# A Nanobody Against a Helix and Strand of a Nitrososphaerota Protein

A methionine sits among alanines on a helix of the target, a C2H2-type domain-containing protein from Nitrososphaerota. With a neighbouring strand it forms a largely nonpolar surface, which the starting nanobody covers with its CDR loops and part of its framework.

Target sequence: MELIRIRLNWRENATRLAAKLMERLAPLAIMPVIKHSEIVLDDTSAAEKPQLNQLYNLIPTLLRESGISYRSIRVFRDRIEVDDRKPARLSAEPELFICPHCGFVTPYEEEYWNHVKIHYIGF

Starting nanobody: EVQLVESGGGQVETGGSLRLSCQASGSTSSILNMAWFRQRPGKEREFVATISIGNGYTTYGSSVKGRFTISRDNAKSTVYLQMNSLKPEDTAVYYCYALEKYGSSWGQGTQVTVSS

Predicted starting complex, target first:
């Protein structure tokens, strides 16, 4: 049994793409799993296995929706390779962490998690 | 690593309602999407609903659309499945699933039984 893989250069881009793939593929019981910068499509529960050509046609749309810049998409026997560019967040601007419960904003992930724990007091 | 615990299953009459909960613990900041699946004895797991944690986008299986609603409470790291207008066909073990940055996790399941 050989699972289809989608390989990217950047983990942050793989994370963004996998979330979009989940939205589209979970209804078919095809579950993306992220391994570093590669997305493995777990189809063990799927009635039909994913097809490389259908994924090749879908992925450009999802890359655009995810804001992922790329040079090319190539299909191999058992995988699709995206030649994605470095995410703008890693190269251009500091990232802001926004608490979804109260709107607290910080550029520091450690401060974000220390703040978010306030919403979980009582566990 | 993320642990998922489902609750809220039980027995209800046809036409009734139940609300399932799935509480995530551990590295919950790594969760990208959460979903509900269900499985009848001897059958494959069937997709029920999914929610994207970042933007709240939801998708439903055709057999439950209009009857079930997935929602989230990020403060509690919890996802809910509100099940209305239940039918005997909805009888199954319901599983919570999380897609994470570095893997995925399944819950242990909670039984829902809809009596005719």
């Amino acid at each position: 049994m050989e699972l289809i893989r989608i390989r990217l250069n950047w983990r942050e881009n793989a994370t963004r793409l996998a979330a979009k793939l989940m939205e589209r593929l979970a209804p078919l019981a095809i579950m993306p799993v992220i391994k570093h910068s590669e997305i493995v499509l777990d189809d063990t529960s799927a009635a039909e296995k994913p097809q490389l050509n259908q994924l090749y046609n879908l992925i450009p749309t999802l890359l655009r929706e995810s804001g992922i810049s790329y040079r090319s998409i190539r299909v191999f026997r058992d995988r699709i390779e995206v030649d994605d560019r470095k995410p703008a967040r890693l190269s251009a601007e500091p990232e802001l962490f926004i608490c979804p419960h109260c709107g607290f904003v910080t550029p520091y992930e450690e401060e974000y998690w220390n703040h978010v724990k306030i919403h979980y007091i009582g566990f | 690593e993320v642990q998922l615990v489902e609750s809220g299953g039980g027995q209800v009459e046809t036409g009734g309602s139940l609300r399932l909960s799935c509480q995530a613990s551990g590295s919950t900041s790594s969760i990208l999407n959460m979903a509900w699946f269900r499985q009848r004895p001897g059958k494959e797991r069937e997709f029920v609903a999914t929610i994207s944690i970042g933007n709240g986008y939801t998708t439903y299986g055709s057999s439950v659309k209009g009857r079930f609603t997935i929602s989230r409470d990020n403060a509690k790291s919890t996802v809910y499945l509100q099940m209305n207008s239940l039918k005997p066909e909805d009888t199954a073990v319901y599983y919570c699933y999380a897609l994470e940055k570095y893997g995925s996790s399944w819950g242990q399941g909670t039984q829902v039984t809809v009596s005719s």

Numbering runs sequentially along each chain and follows no antibody scheme. The methionine, target Met22, meets binder Asn33, Tyr97 and Leu99. All structures and effects described here come from computation, and none from experiment. Each mutant is built on, and compared with, the best design so far, called the current lead.

## CDR1, CDR2 and the helix face

The predicted effect of L32A is strongly unfavorable for binding. Leu32 in CDR1 rests against Thr15 of the target helix, and with alanine the nanobody cannot be placed reliably. The likely reason is that a methyl group is too short to fill the space that leucine occupies.

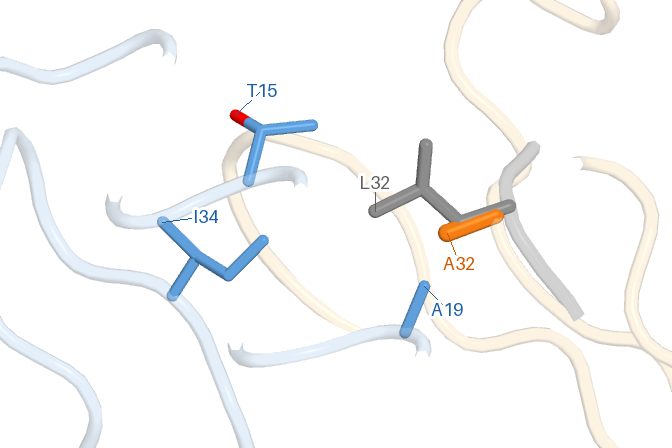
L32A laid onto the earlier pose near target Thr15, Ala19 and Ile34, with the old side chain gray, the new one orange and target residues blue. Throughout, dashed lines are the polar contacts of just the one model drawn; only those that persist from model to model count as bonds in the text.

S52D/K101Y/S104T versus the current lead: far weaker predicted binding. Ser52 in CDR2 hydrogen-bonds to target Glu23, while Lys101 and Ser104 in CDR3 only graze the target. The mutant has no dependable binding mode. Aspartate may repel Glu23, although its share cannot be separated from that of the CDR3 mutations.

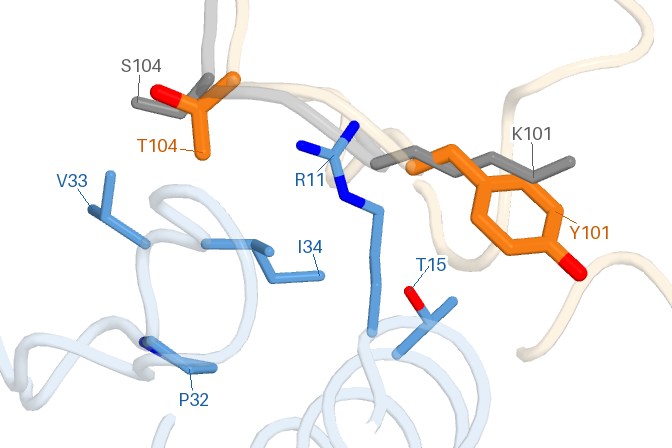
K101Y and S104T with target Arg11, Thr15 and Pro32 to Ile34.

If N33Y goes ahead, the current lead is expected to remain much the better binder. Asn33 in CDR1 lies against target Ala19 and Met22 and hydrogen-bonds to the Ala19 backbone. A tyrosine ring is probably too large for so close an approach to the helix, and no convincing complex emerges.

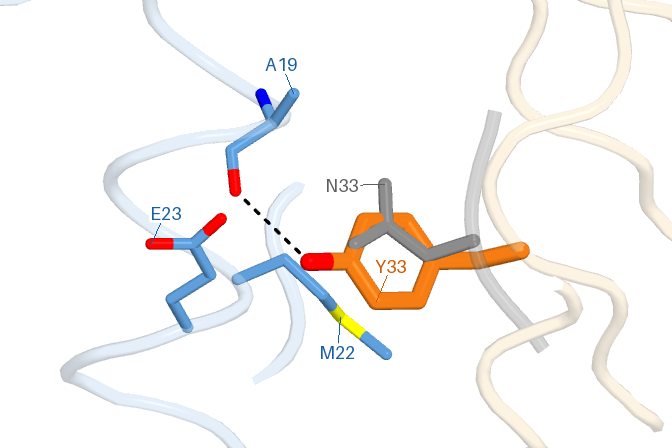
N33Y with target Ala19, Met22 and Glu23.

The modelled complex with S52N/T58A/E100L is likely tighter than with the current lead. Asn52 gives up serine's hydrogen bond to target Glu23, CDR2 position 58 still makes no lasting contact, and Leu100 in CDR3 brushes target Ile34 as the glutamate does. The nanobody shifts, however: its Tyr102 leaves target Arg11 for His36, and its Gly103 gains a backbone-to-backbone hydrogen bond with target Ile34. Removing a charge beside a nonpolar strand residue may help, but no mutation is tested alone. All three are carried forward.

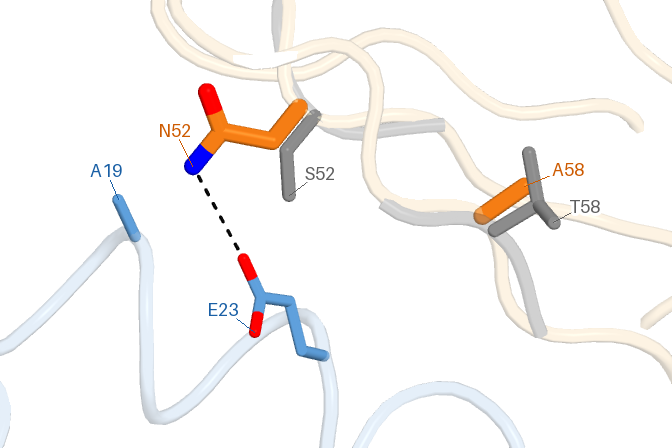
S52N and T58A with target Ala19 and Glu23.

## CDR3 and the strand

The binder with N55T/L99I/Y102R is predicted to underperform the current lead by a wide margin. In the lead, Leu99 nestles among target Ala18, Met22 and Pro32, Tyr102 leans on target Lys35 and His36, and Asn55 in CDR2 has no steady partner. The mutant's placement is uncertain. Isoleucine's branch near the backbone may fit poorly, and arginine may be repelled by target Lys35 and Arg11.

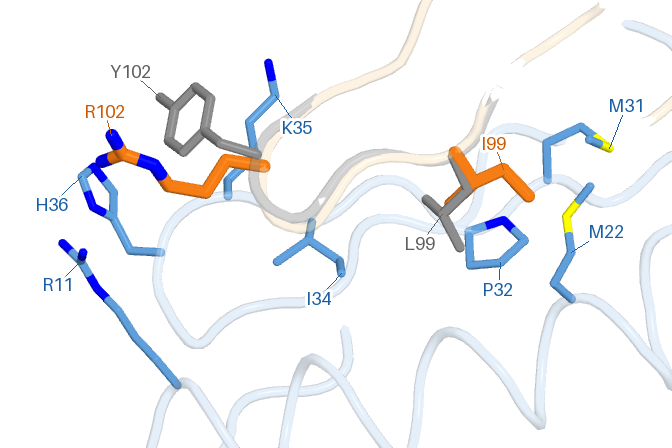
L99I and Y102R laid onto the earlier pose, with target residues including Arg11, Met22, Pro32, Lys35 and His36.

In mutant T50I/N55I/G103L, computed target binding is greatly diminished. The lead's Thr50 in CDR2 just reaches target Met22, its Asn55 makes no stable contact, and its Gly103 bonds to the target strand. No trustworthy mutant complex is available to inspect, but added bulk at 50 or 103 could hold the surfaces apart.

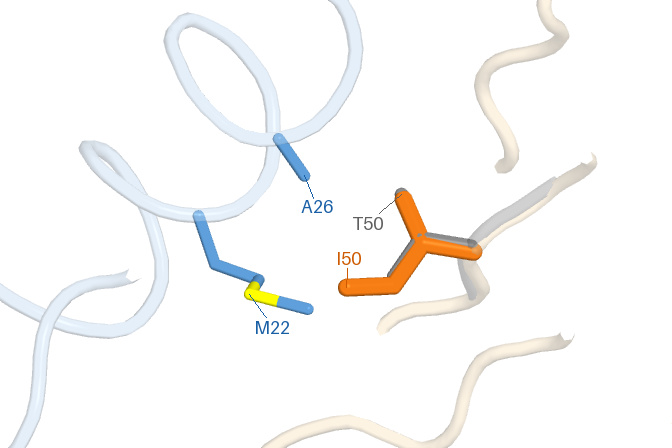
T50I laid onto the earlier pose beside target Met22 and Ala26.

For Y102H/G103A, the computed effect on binding is very unfavorable. The nanobody moves, and His102 meets target Arg11 in place of tyrosine's partners, Lys35 and His36. Ala103 only skims target Ile34, and the backbone hydrogen bond is gone. Glycine may permit a conformation that even a methyl group disturbs, though the histidine could also drive the shift.

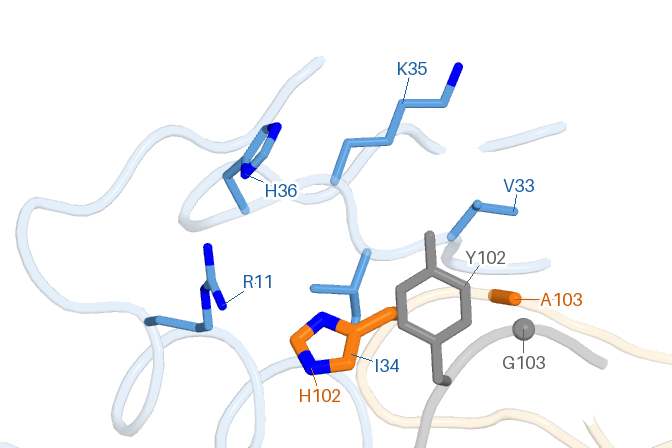
Y102H and G103A with target Arg11 and Val33 to His36.

## Where CDR1 and CDR3 meet the target

N33I/K101M versus the current lead: much weaker in prediction. In this lead, Asn33 sits against target Ala19 and Met22, and Lys101 lightly touches target Ile34. The mutant finds no well-defined position. A branched isoleucine may crowd the helix where the flat amide fits, but a cost from Met101 cannot be excluded.

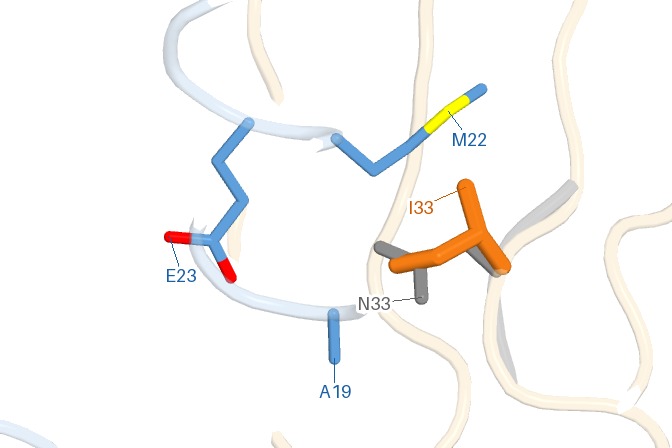
N33I laid onto the earlier pose beside target Ala19, Met22 and Glu23.

If T28V/Y102E goes ahead, the current lead is predicted to be outperformed. Glu102 keeps tyrosine's contact with target Lys35, hydrogen-bonds to the backbone of target His36 and forms a salt bridge with target Arg11. The pose adjusts, bringing binder Lys101 against target Thr15. Position 28 in CDR1 has no steady contact before or after, so a carboxylate suited to basic surroundings is the likelier explanation, though it is not isolated. Both mutations are kept.

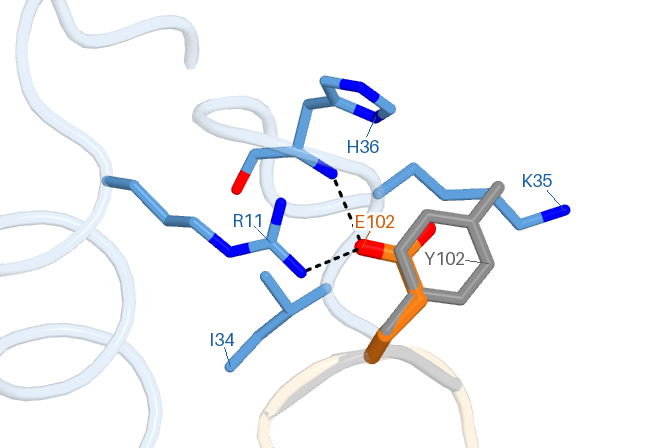
Y102E with target Arg11, Ile34, Lys35 and His36.

The modelled complex with N33P/G103F is likely far looser than with the current lead. Here binder Asn33 hydrogen-bonds to the backbone of target Ala19, and binder Gly103 to that of Ile34. Proline cannot donate a hydrogen bond, and phenylalanine adds bulk while restricting the backbone. Either could explain why the mutant has no reliable fit.

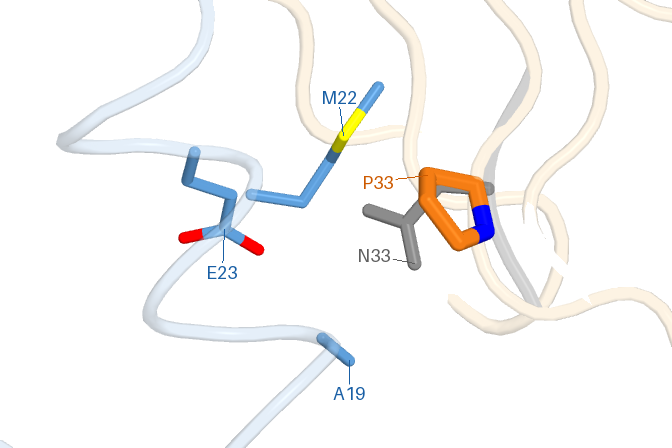
N33P laid onto the earlier pose beside target Ala19, Met22 and Glu23.

## CDR2 beside target Glu23

The binder with Y57H is predicted to outbind the current lead. Tyr57 in CDR2 presses against target Glu23, whereas the smaller histidine only grazes it. The gain belongs to this mutation alone, yet the contacts do not explain it. His57 joins the lead.

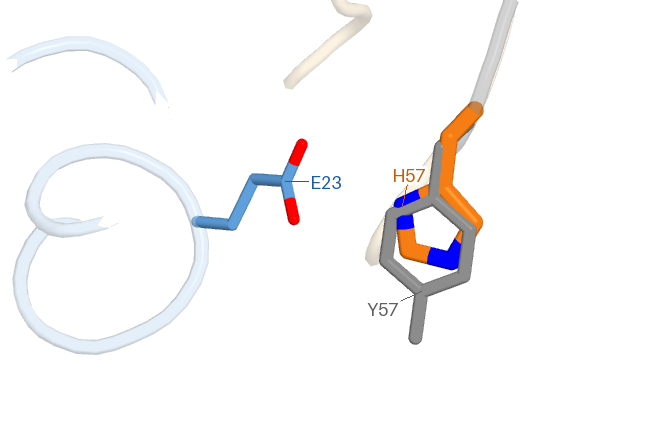
Y57H beside target Glu23.

In mutant T50I/N52A, predicted target binding is sharply diminished. Both original contacts are light, Thr50 with target Met22 and Asn52 with target Ala19 and Glu23, yet the mutant cannot be positioned with confidence. Isoleucine may crowd the helix, or these polar residues may help to shape CDR2.

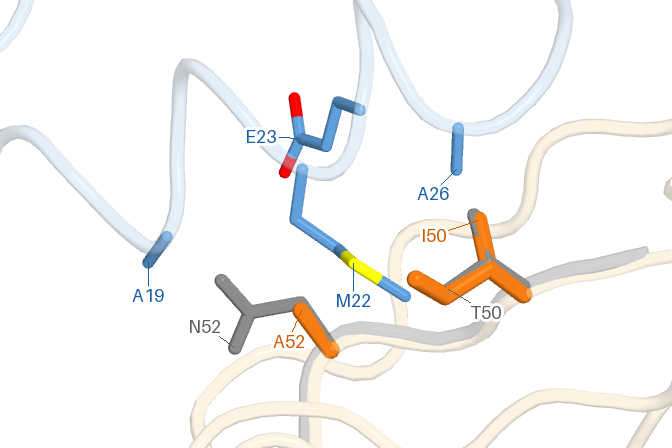
T50I and N52A laid onto the earlier pose, with target Ala19, Met22, Glu23 and Ala26.

## The target methionines and the strand's end

The expected effect of A35I/G103M is heavily unfavorable for binding. Ala35 in CDR1 lies just within reach of target Met22, and binder Gly103 holds the backbone bond to target Ile34. Both mutations enlarge a very small residue, so crowding is a plausible reason that no credible complex results.

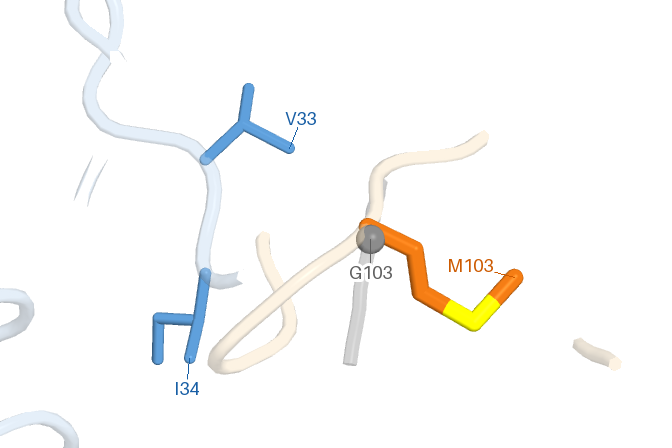
G103M laid onto the earlier pose beside target Val33 and Ile34.

Y97L/L100V/G103E versus the current lead: far weaker computed binding. Tyr97 in CDR3 spans target Met22 and Met31, offering the aromatic face that methionine often favors, while Leu100 and Gly103 meet target Ile34. The mutant's binding mode is unresolved. Loss of the ring or of the glycine seems a likelier cause than shortening the lightly engaged Leu100.

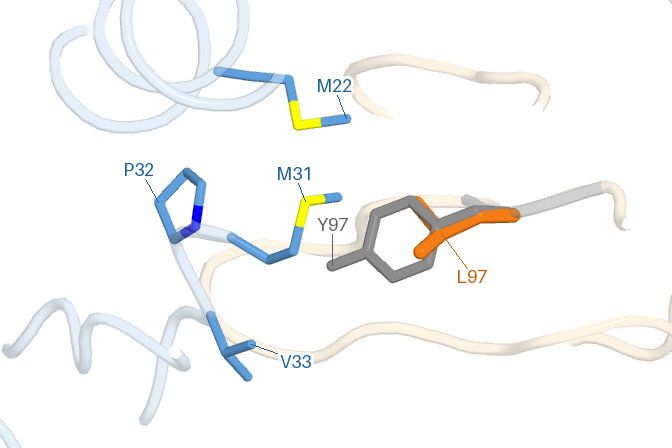
Y97L laid onto the earlier pose, with target Met22 and Met31 to Val33.

If T50V/Y97Q goes ahead, the current lead is expected to stay the better binder by far. Valine keeps the shape of Thr50 near target Met22 but lacks its hydroxyl, and glutamine puts a polar amide in place of the ring that covers the target methionines. No firm placement emerges. Suspicion again falls on losing Tyr97, although position 50 may contribute.

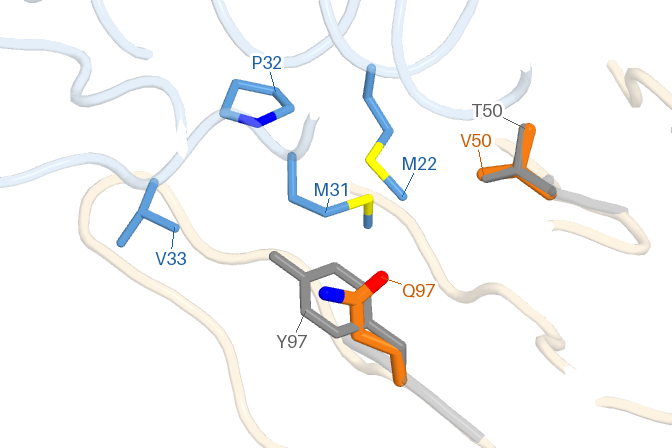
Y97Q and T50V laid onto the earlier pose, with target Met22 and Met31 to Val33.

The modelled complex with H57F/L100I/E102V is likely much looser than with the current lead. Phe57 restores close contact with target Glu23, and Ile100 touches target Ile34 as lightly as leucine does. Val102 merely brushes Ile34, losing glutamate's contact with target Lys35 and its hydrogen bond to the His36 backbone. That loss is the most visible cost, though a larger ring at 57 may add to it.

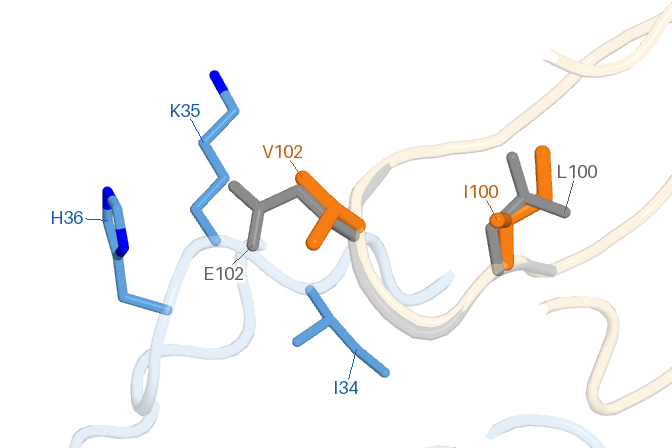
E102V and L100I with target Ile34, Lys35 and His36.

## The whole interface

The best design carries T28V/S52N/Y57H/T58A/E100L/Y102E. It is predicted to bind far better than the starting nanobody, and its interface is modelled with confidence.

Final sequence: EVQLVESGGGQVETGGSLRLSCQASGSVSSILNMAWFRQRPGKEREFVATINIGNGHATYGSSVKGRFTISRDNAKSTVYLQMNSLKPEDTAVYYCYALLKEGSSWGQGTQVTVSS

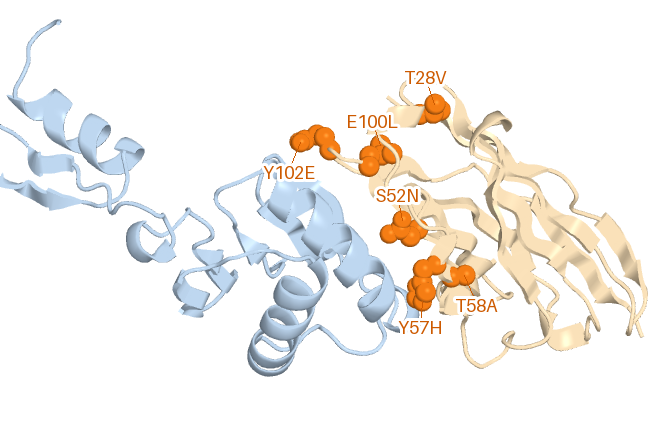
The final complex, with the target pale blue, the binder pale orange and side chains that differ from the start as orange spheres.

The predictions favor a close, mostly nonpolar cover around target Met22. Binder Tyr97 spans target Met22 and Met31, Leu99 meets target Ala18, Met22 and Ile34, and a compact Asn33 fits against target Ala19 and Met22. Binder position 32 does much better with leucine than alanine beside target Thr15. Framework Phe37 lies on target Ala29 and Met31, and Phe47 on target Ala26 and Pro27, though neither is tested by mutation.

Along the strand, the predictions favor glycine at binder position 103, bonded to the backbone of target Ile34, and glutamate at 102, engaging target Lys35 and the His36 backbone. The salt bridge to target Arg11 does not persist in the final model. Near target Glu23, histidine is preferred to tyrosine at binder position 57.

The changes to avoid in the binder, mostly judged from combined mutations, are any side chain at 103, bulk or proline at 33, loss of the ring at 97, and isoleucine or valine at 50. Like charges also appear in disfavored mutants, with aspartate at 52 near target Glu23 and arginine at 102 near target Lys35.